Mutations in a nanobody directed at a KOW domain-containing protein

The target was a KOW domain-containing protein.

Target sequence: MPPRCVHPPEFKPGDRVRIAGTGLYGKVGAVGHHRGVSAFVVDLLGPRRGDVHLSLATDLEHLD

Starting nanobody sequence: DVQLVESGGGLVQAGGSLRLSCAASGFTDTPFESYWGRQAPGKGREWVSGILLIIGFAAYASSVKGRFTISRDNAKNTLYLQMNNLKPEDTALYYCAKRWGDGSGTYNYWGQGTQVTVSS

The predicted pose of the binder on its target:
Amino acid sequence: MPPRCVHPPEFKPGDRVRIAGTGLYGKVGAVGHHRGVSAFVVDLLGPRRGDVHLSLATDLEHLD
Amino acid sequence: DVQLVESGGGLVQAGGSLRLSCAASGFTDTPFESYWGRQAPGKGREWVSGILLIIGFAAYASSVKGRFTISRDNAKNTLYLQMNNLKPEDTALYYCAKRWGDGSGTYNYWGQGTQVTVSS
Repeated sequence: MPPRCVHPPEFKPGDRVRIAGTGLYGKVGAVGHHRGVSAFVVDLLGPRRGDVHLSLATDLEHLD
Repeated sequence: DVQLVESGGGLVQAGGSLRLSCAASGFTDTPFESYWGRQAPGKGREWVSGILLIIGFAAYASSVKGRFTISRDNAKNTLYLQMNNLKPEDTALYYCAKRWGDGSGTYNYWGQGTQVTVSS
């Protein structure tokens, strides 16, 4: 039986996202979980293609 | 009066190891991320590995995962990059950096870098 307080992640690898307030956008490449908090490795696209940005869920928005 | 100073670079044969250090001084606030980047000749800057400092989450570029390890010593205000099983394509100027903000107002401070050259 799954834990009572399990929350599915808001973002998962492959999701297309923007980083709120920055104009940056990309695709979630990896997801980490530490001390009850999810962190995301975002592979940037567009002008910043090839760069990486580390974010928390509260900084991300779905593009789709 | 703020400063990031990298050290530990050099010439090493493929398969070898190096440990880079980044000593920070003069910073009065905690950045959102501390990270290592690199720039090879004729290429743009590439993020290599970083730590989100509030939660201690570390991540790695796919090209170095399993070979490089980022760590920090808060007492010495120093960030490290242990680089194992080095390859010629790891040749680059390696710099440490600190990033503040993760939205409007994001900015970075960079060190001068330390050269790593991996011979085949």

All structures and binding outcomes described here were computed by a predictive model, and none was measured experimentally.

1. The first variant of the nanobody had valine in place of Ile54 and serine in place of Ala59, both in CDR2. Ile54 had grazed target Arg35, and Ala59 had rested against target Leu54. Predicted affinity fell sharply relative to the starting design, which remained the template. No reliable complex emerged. A hydroxyl may be unwelcome beside leucine, although the two mutations were not separated.

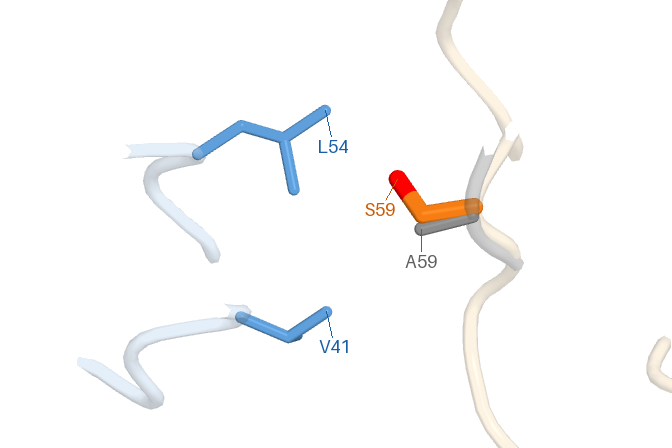
Serine in place of Ala59, overlaid on the template's pose, with the old side chain gray, the new one orange, and target Val41 and Leu54 blue. In every panel, a dashed line is a polar contact in that particular model; some don't hold up in repeat predictions, and the text doesn't count them.

2. Tyrosine in place of Phe32 (CDR1) was combined with glutamate in place of Arg99 (CDR3). Phe32 had contacted target Leu56, while Arg99 had hydrogen-bonded to target His53 and the backbone of Leu54. The modelled interaction got weaker. Its geometry was uncertain, but glutamate cannot donate hydrogen bonds as arginine does, which may have contributed.

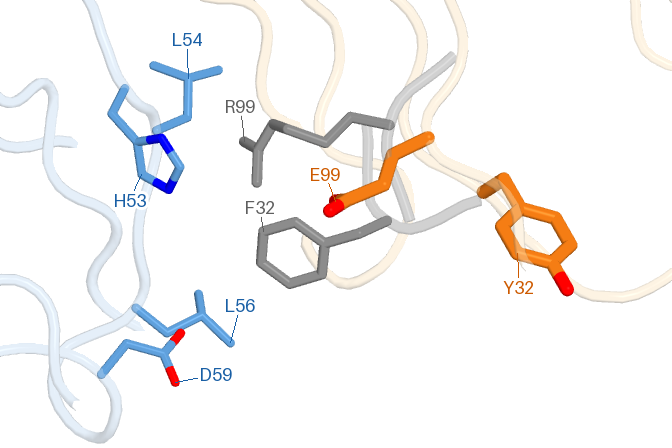
Glutamate in place of Arg99 and tyrosine in place of Phe32, overlaid on the template's pose, with target His53, Leu54, Leu56 and Asp59.

3. Leucine in place of Phe32 and serine in place of Arg99 altered the same neighbors of target Leu56, His53 and Leu54. This pair was predicted to weaken binding greatly, and the nanobody could not be placed reliably. Either smaller side chain may have fallen short of its former partners.

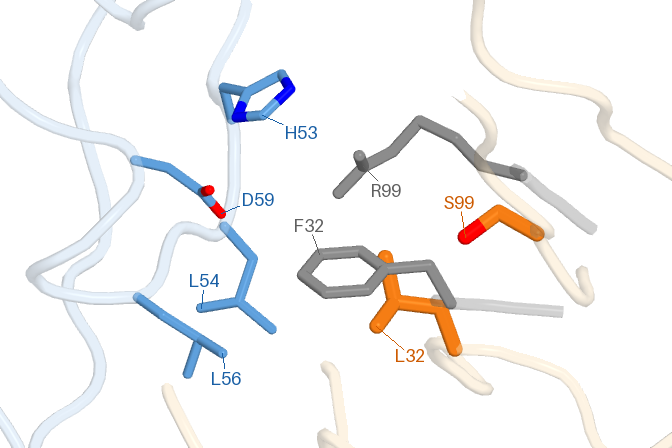
Leucine in place of Phe32 and serine in place of Arg99, with target His53, Leu54, Leu56 and Asp59.

4. Histidine was introduced in place of Asp102, a CDR3 residue that had hydrogen-bonded to target His53 while lying against target Asp59. Predicted affinity rose, and this variant became the template. His102 stayed against Asp59 and hydrogen-bonded to it instead of His53. The gain probably came from exchanging repulsion between two carboxylates for a compatible polar contact.

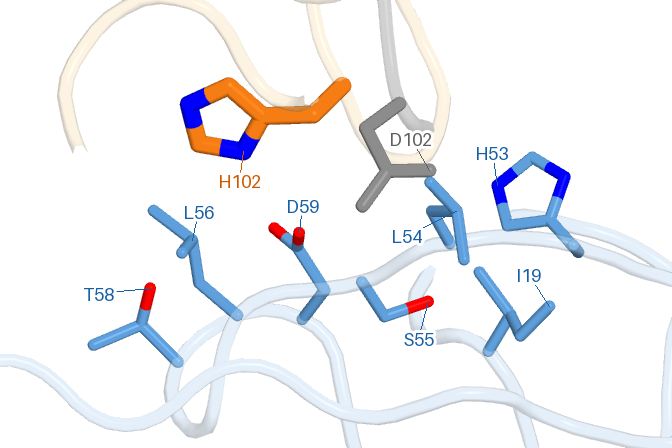
Histidine in place of Asp102, with target residues including His53 and Asp59.

5. Glutamine in place of Glu33 (CDR1) accompanied aspartate in place of Asn108 (CDR3). Glu33 had leaned on target Leu54, whereas Asn108 had no consistent partner. The modelled interaction became much stronger, and both mutations joined the template.

In a shifted pose, Gln33 kept its packing and added hydrogen bonds to target His53 and the Leu54 backbone. Asp108 formed a salt bridge with target Arg48, though it also lay near the like-charged target Asp51. Elsewhere, binder Leu52 gained contact with target Ser55 and Leu56, and binder Arg99 approached Arg48. Binder Phe32 and Ile55 lost packing against target Leu56 and His34, respectively, and binder Trp47 lost a backbone hydrogen bond to Asp51. The amide's ability to donate hydrogen bonds, the new charge pair, or both could explain the gain.

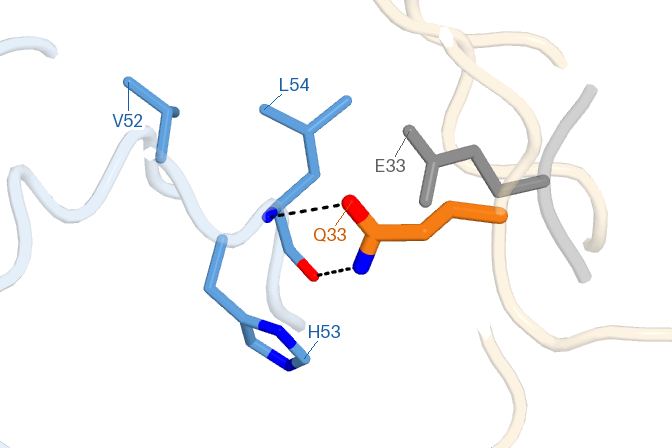
Glutamine in place of Glu33, with target Val52, His53 and Leu54.

6. CDR2 received serine in place of Gly50 and histidine in place of Phe57. Gly50 had just reached target Leu54, and Phe57 had covered target Gly32, His34, Ala39 and Val41. Predicted affinity fell steeply, with no dependable pose. A more polar ring may suit that largely nonpolar patch poorly, and serine may have crowded Leu54.

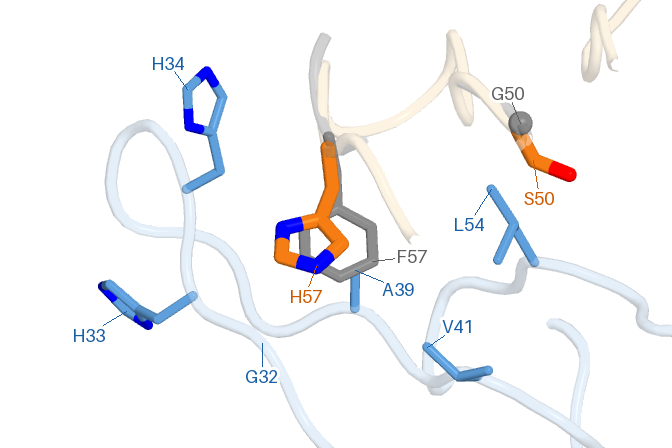
Histidine in place of Phe57 and serine in place of Gly50, overlaid on the template's pose, with target residues including Gly32, His34, Ala39, Val41 and Leu54.

7. Tyrosine was tried in place of Ile55 in CDR2. The isoleucine had touched target Val37 and made a backbone hydrogen bond to target His34. The mutation was predicted to weaken binding substantially. Tyr55 kept both interactions and also reached target Leu56, so the contacts did not explain the loss.

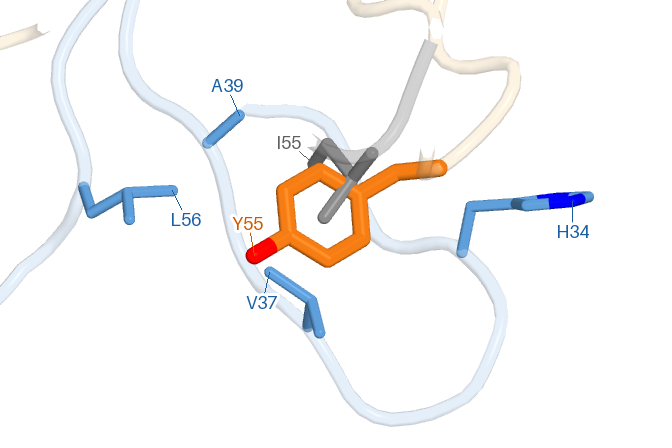
Tyrosine in place of Ile55, with target His34, Val37, Ala39 and Leu56.

8. Valine in place of Ile55 removed one carbon from the side chain facing target Val37. Predicted affinity fell. The backbone hydrogen bond to target His34 survived but the Val37 contact did not, suggesting that valine was too short.

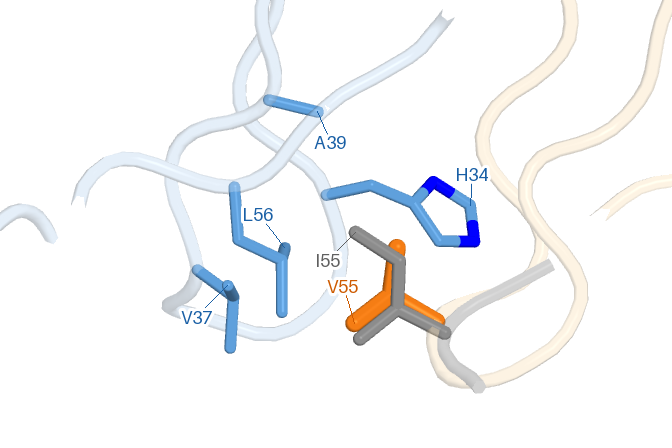
Valine in place of Ile55, with target His34, Val37, Ala39 and Leu56.

9. Aspartate in place of Leu52 changed a CDR2 residue that had lain along target Leu54, Ser55 and Leu56. The modelled interaction became far weaker, and no trustworthy arrangement was found. Burying a carboxylate against two leucines would probably strip away its water without supplying a charged partner.

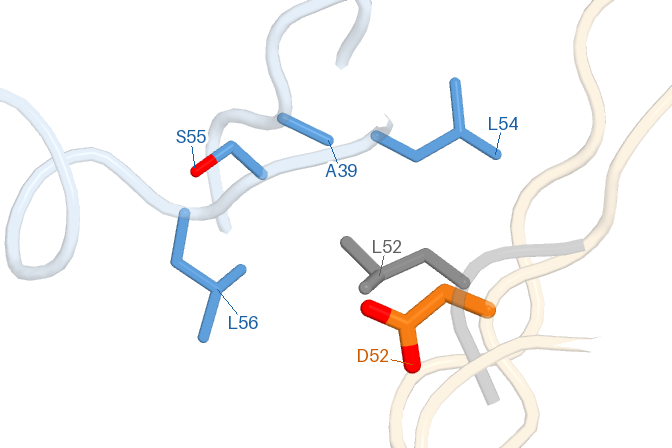
Aspartate in place of Leu52, overlaid on the template's pose, with target Ala39, Leu54, Ser55 and Leu56.

10. The next variant carried lysine in place of Gly56, which had brushed target His34 from CDR2. It was predicted to weaken binding. Lys56 made only the same marginal contact. Binder Ile55 gained packing against His34 but lost its backbone hydrogen bond there, while binder Phe57 parted from His34 and binder Leu52 from target Ser55. Glycine may permit a loop shape that larger residues disturb.

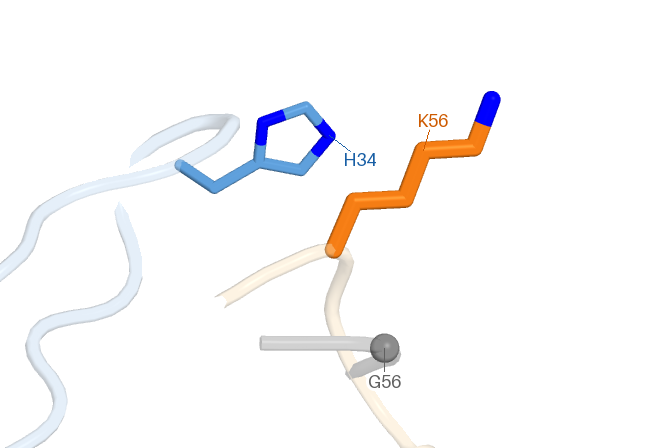
Lysine in place of Gly56, with target His34.

11. Tyrosine in place of Leu52 was paired with threonine in place of Ile55. Leu52 had contacted target Leu54 through Leu56, and Ile55 had engaged target His34 and Val37. A large fall in predicted affinity followed, leaving the pose unresolved. Added bulk at the first position or a shorter, more polar side chain at the second could have spoiled the fit.

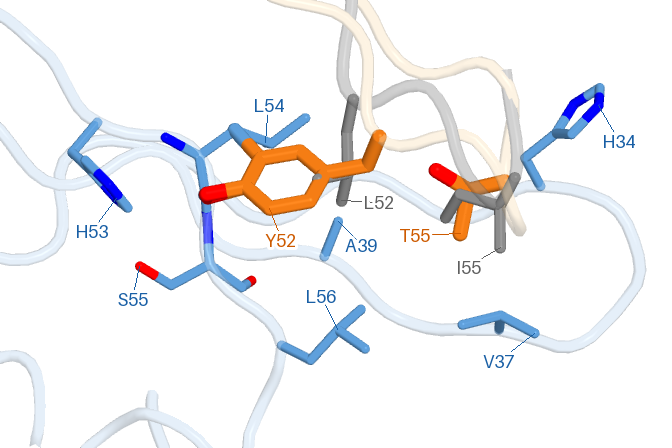
Tyrosine in place of Leu52 and threonine in place of Ile55, with target residues including His34, Val37, Leu54, Ser55 and Leu56.

12. Aspartate was put in place of binder Ala59, which in this template lightly touched target Val41 and Leu54. The modelled interaction got much weaker and lacked a well-defined geometry. As with the earlier serine, a polar group may have been ill suited to these hydrophobic neighbors.

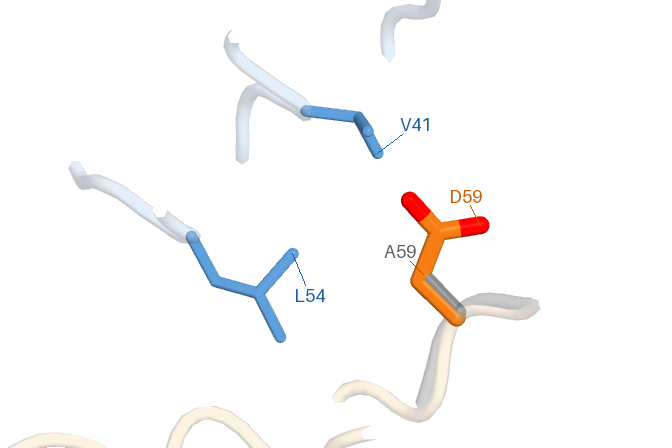
Aspartate in place of Ala59, overlaid on the template's pose, with target Val41 and Leu54.

13. CDR3 received lysine in place of Arg99 and tryptophan in place of Gly105. Arg99, near target Arg48, had formed a salt bridge with target Asp51 and hydrogen bonds to target His53 and the Val52 backbone. Gly105 had skimmed target Gly21 and Thr22. Predicted affinity fell. Lys99 remained near Arg48 and bonded to His53 but lost the other two interactions, while Trp105 scarcely reached Thr22. Lysine's single amine probably could not serve as many partners as arginine's guanidinium, though tryptophan may have shared responsibility.

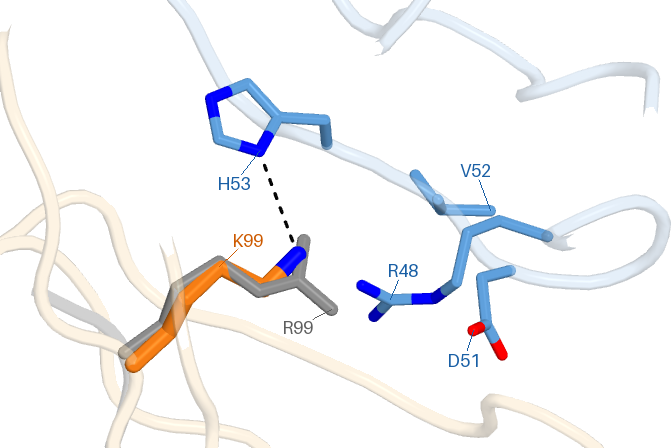
Lysine in place of Arg99, with target Arg48, Asp51, Val52 and His53.

14. Serine in place of Phe57 altered the residue lying over target Gly32, His34, Ala39 and Val41. This mutation was predicted to weaken binding severely, and no clear pose resulted. Together with the histidine-containing variant, it suggested that this patch favors a large nonpolar side chain.

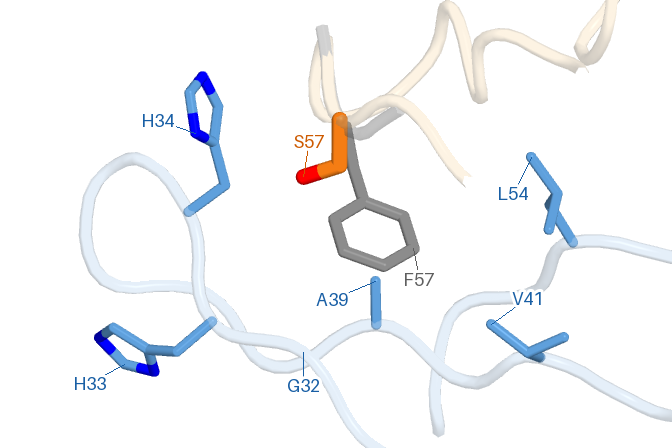
Serine in place of Phe57, overlaid on the template's pose, with target residues including Gly32, His34, Ala39 and Val41.

15. Arginine was tested in place of Gly56, at the fringe of target His34. The modelled interaction got weaker. Arg56 sat near target Arg35, and binder Phe57 again lost contact with His34. Charge repulsion may have added to a loop disturbance like that inferred for lysine.

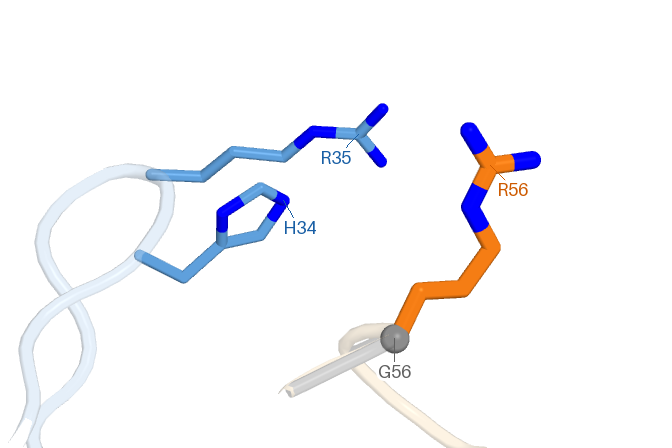
Arginine in place of Gly56, with target His34 and Arg35.

16. Aspartate in place of Gly50 added a side chain where CDR2 had only lightly met target Leu54. Predicted affinity fell markedly, and the nanobody's placement was uncertain. This result and the serine-containing variant were both consistent with little tolerance for bulk or polarity there.

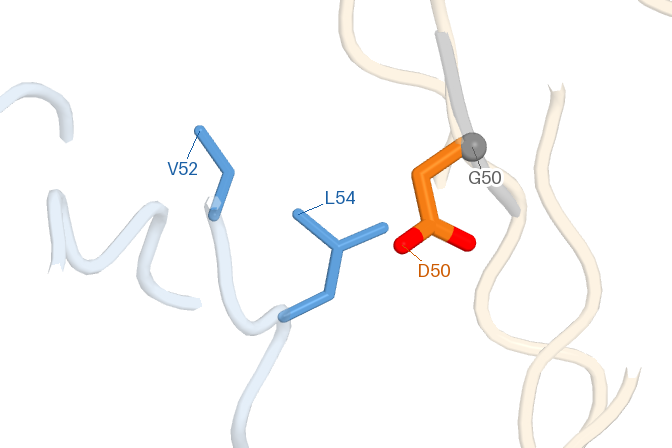
Aspartate in place of Gly50, overlaid on the template's pose, with target Val52 and Leu54.

17. Tyrosine was introduced in place of Gly101, a CDR3 residue without a persistent target contact. The mutation was predicted to strengthen binding and was carried into the template. Tyr101 settled against target Ile19, Thr22 and His53 and hydrogen-bonded to His53. It probably helped by covering unused surface while also offering a polar partner.

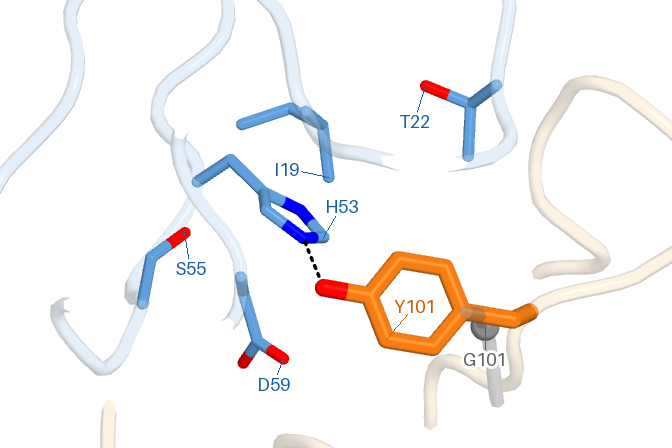
Tyrosine in place of Gly101, with target Ile19, Thr22, His53, Ser55 and Asp59.

18. Glycine in place of Ser104 changed a CDR3 residue whose backbone had hydrogen-bonded to that of target Gly23. Predicted affinity was essentially unchanged, and the template kept serine. The bond persisted with glycine, suggesting that the side chain contributed little.

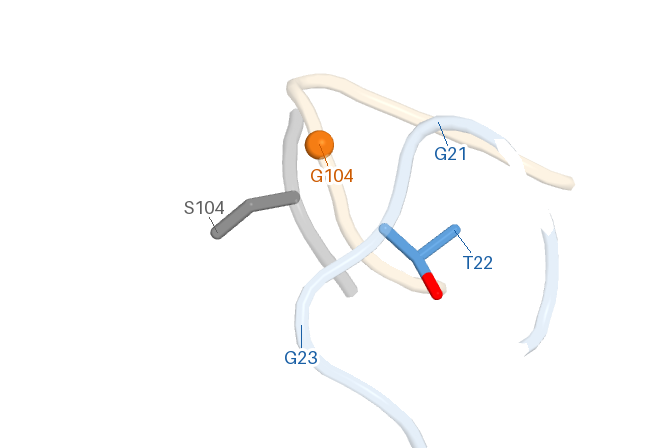
Glycine in place of Ser104, with target Gly21, Thr22 and Gly23.

19. Glutamate in place of Ile55 was combined with glutamine in place of Thr106 (CDR3). Ile55 had contacted target His34 and Val37, and Thr106 had hydrogen-bonded to target Arg48. The modelled interaction became far weaker, without a credible pose. A charge beside Val37 was a plausible cause, but the effect of glutamine was not isolated.

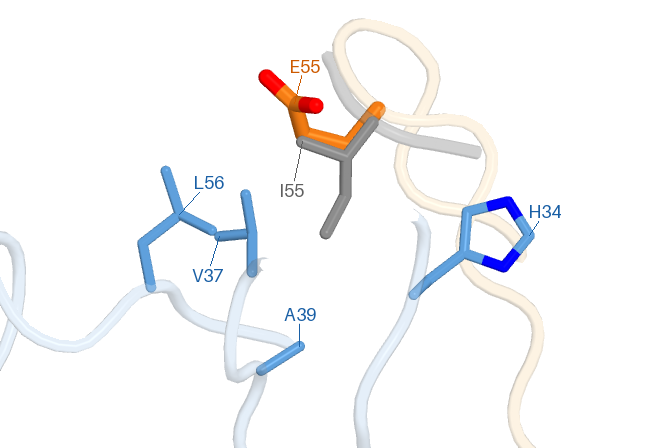
Glutamate in place of Ile55, overlaid on the template's pose, with target His34, Val37, Ala39 and Leu56.

The best design was variant 17, with glutamine in place of Glu33, tyrosine in place of Gly101, histidine in place of Asp102 and aspartate in place of Asn108. Its predicted affinity was far above that of the starting nanobody, and its interface was modelled with confidence.

Final nanobody sequence: DVQLVESGGGLVQAGGSLRLSCAASGFTDTPFQSYWGRQAPGKGREWVSGILLIIGFAAYASSVKGRFTISRDNAKNTLYLQMNNLKPEDTALYYCAKRWYHGSGTYDYWGQGTQVTVSS

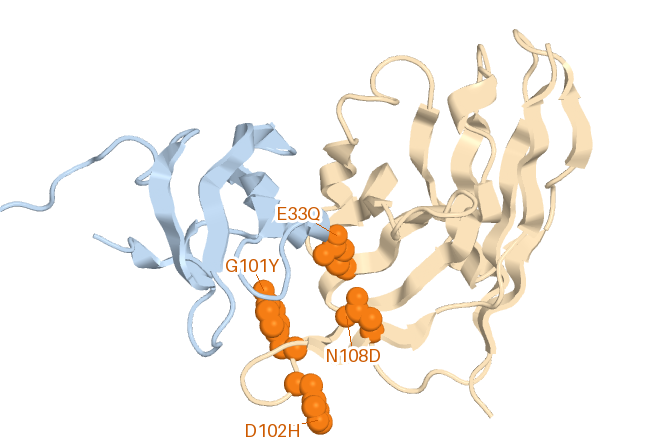
The whole final complex, with the target pale blue, the nanobody pale orange and the side chains that differ from the start as orange spheres.

Overall, the predictions favored closely fitted nonpolar residues in CDR2: Leu52 along target Leu54 to Leu56, Ile55 against target Val37, and the Phe57 ring over target Gly32, His34, Ala39 and Val41. Binder Phe32, Trp47 and Ile54 extended this packing, and small residues were preferred at binder positions 50, 56 and 59.

In CDR3, the predictions favored Arg99 bonding to target Asp51, Val52 and His53, the aromatic Tyr101 beside target Ile19 and His53, and histidine rather than an acid at position 102. The binder's Ser104 backbone and Thr106 supplied further hydrogen bonds. Gln33 and Asp108 were favored as a pair, although their new polar bonds, like that of His102, were not evident in the final model. The changes to avoid, on these predictions, were adding charge to CDR2, replacing its glycines, resizing Ile55, and giving up the Phe57 ring or, probably, Arg99.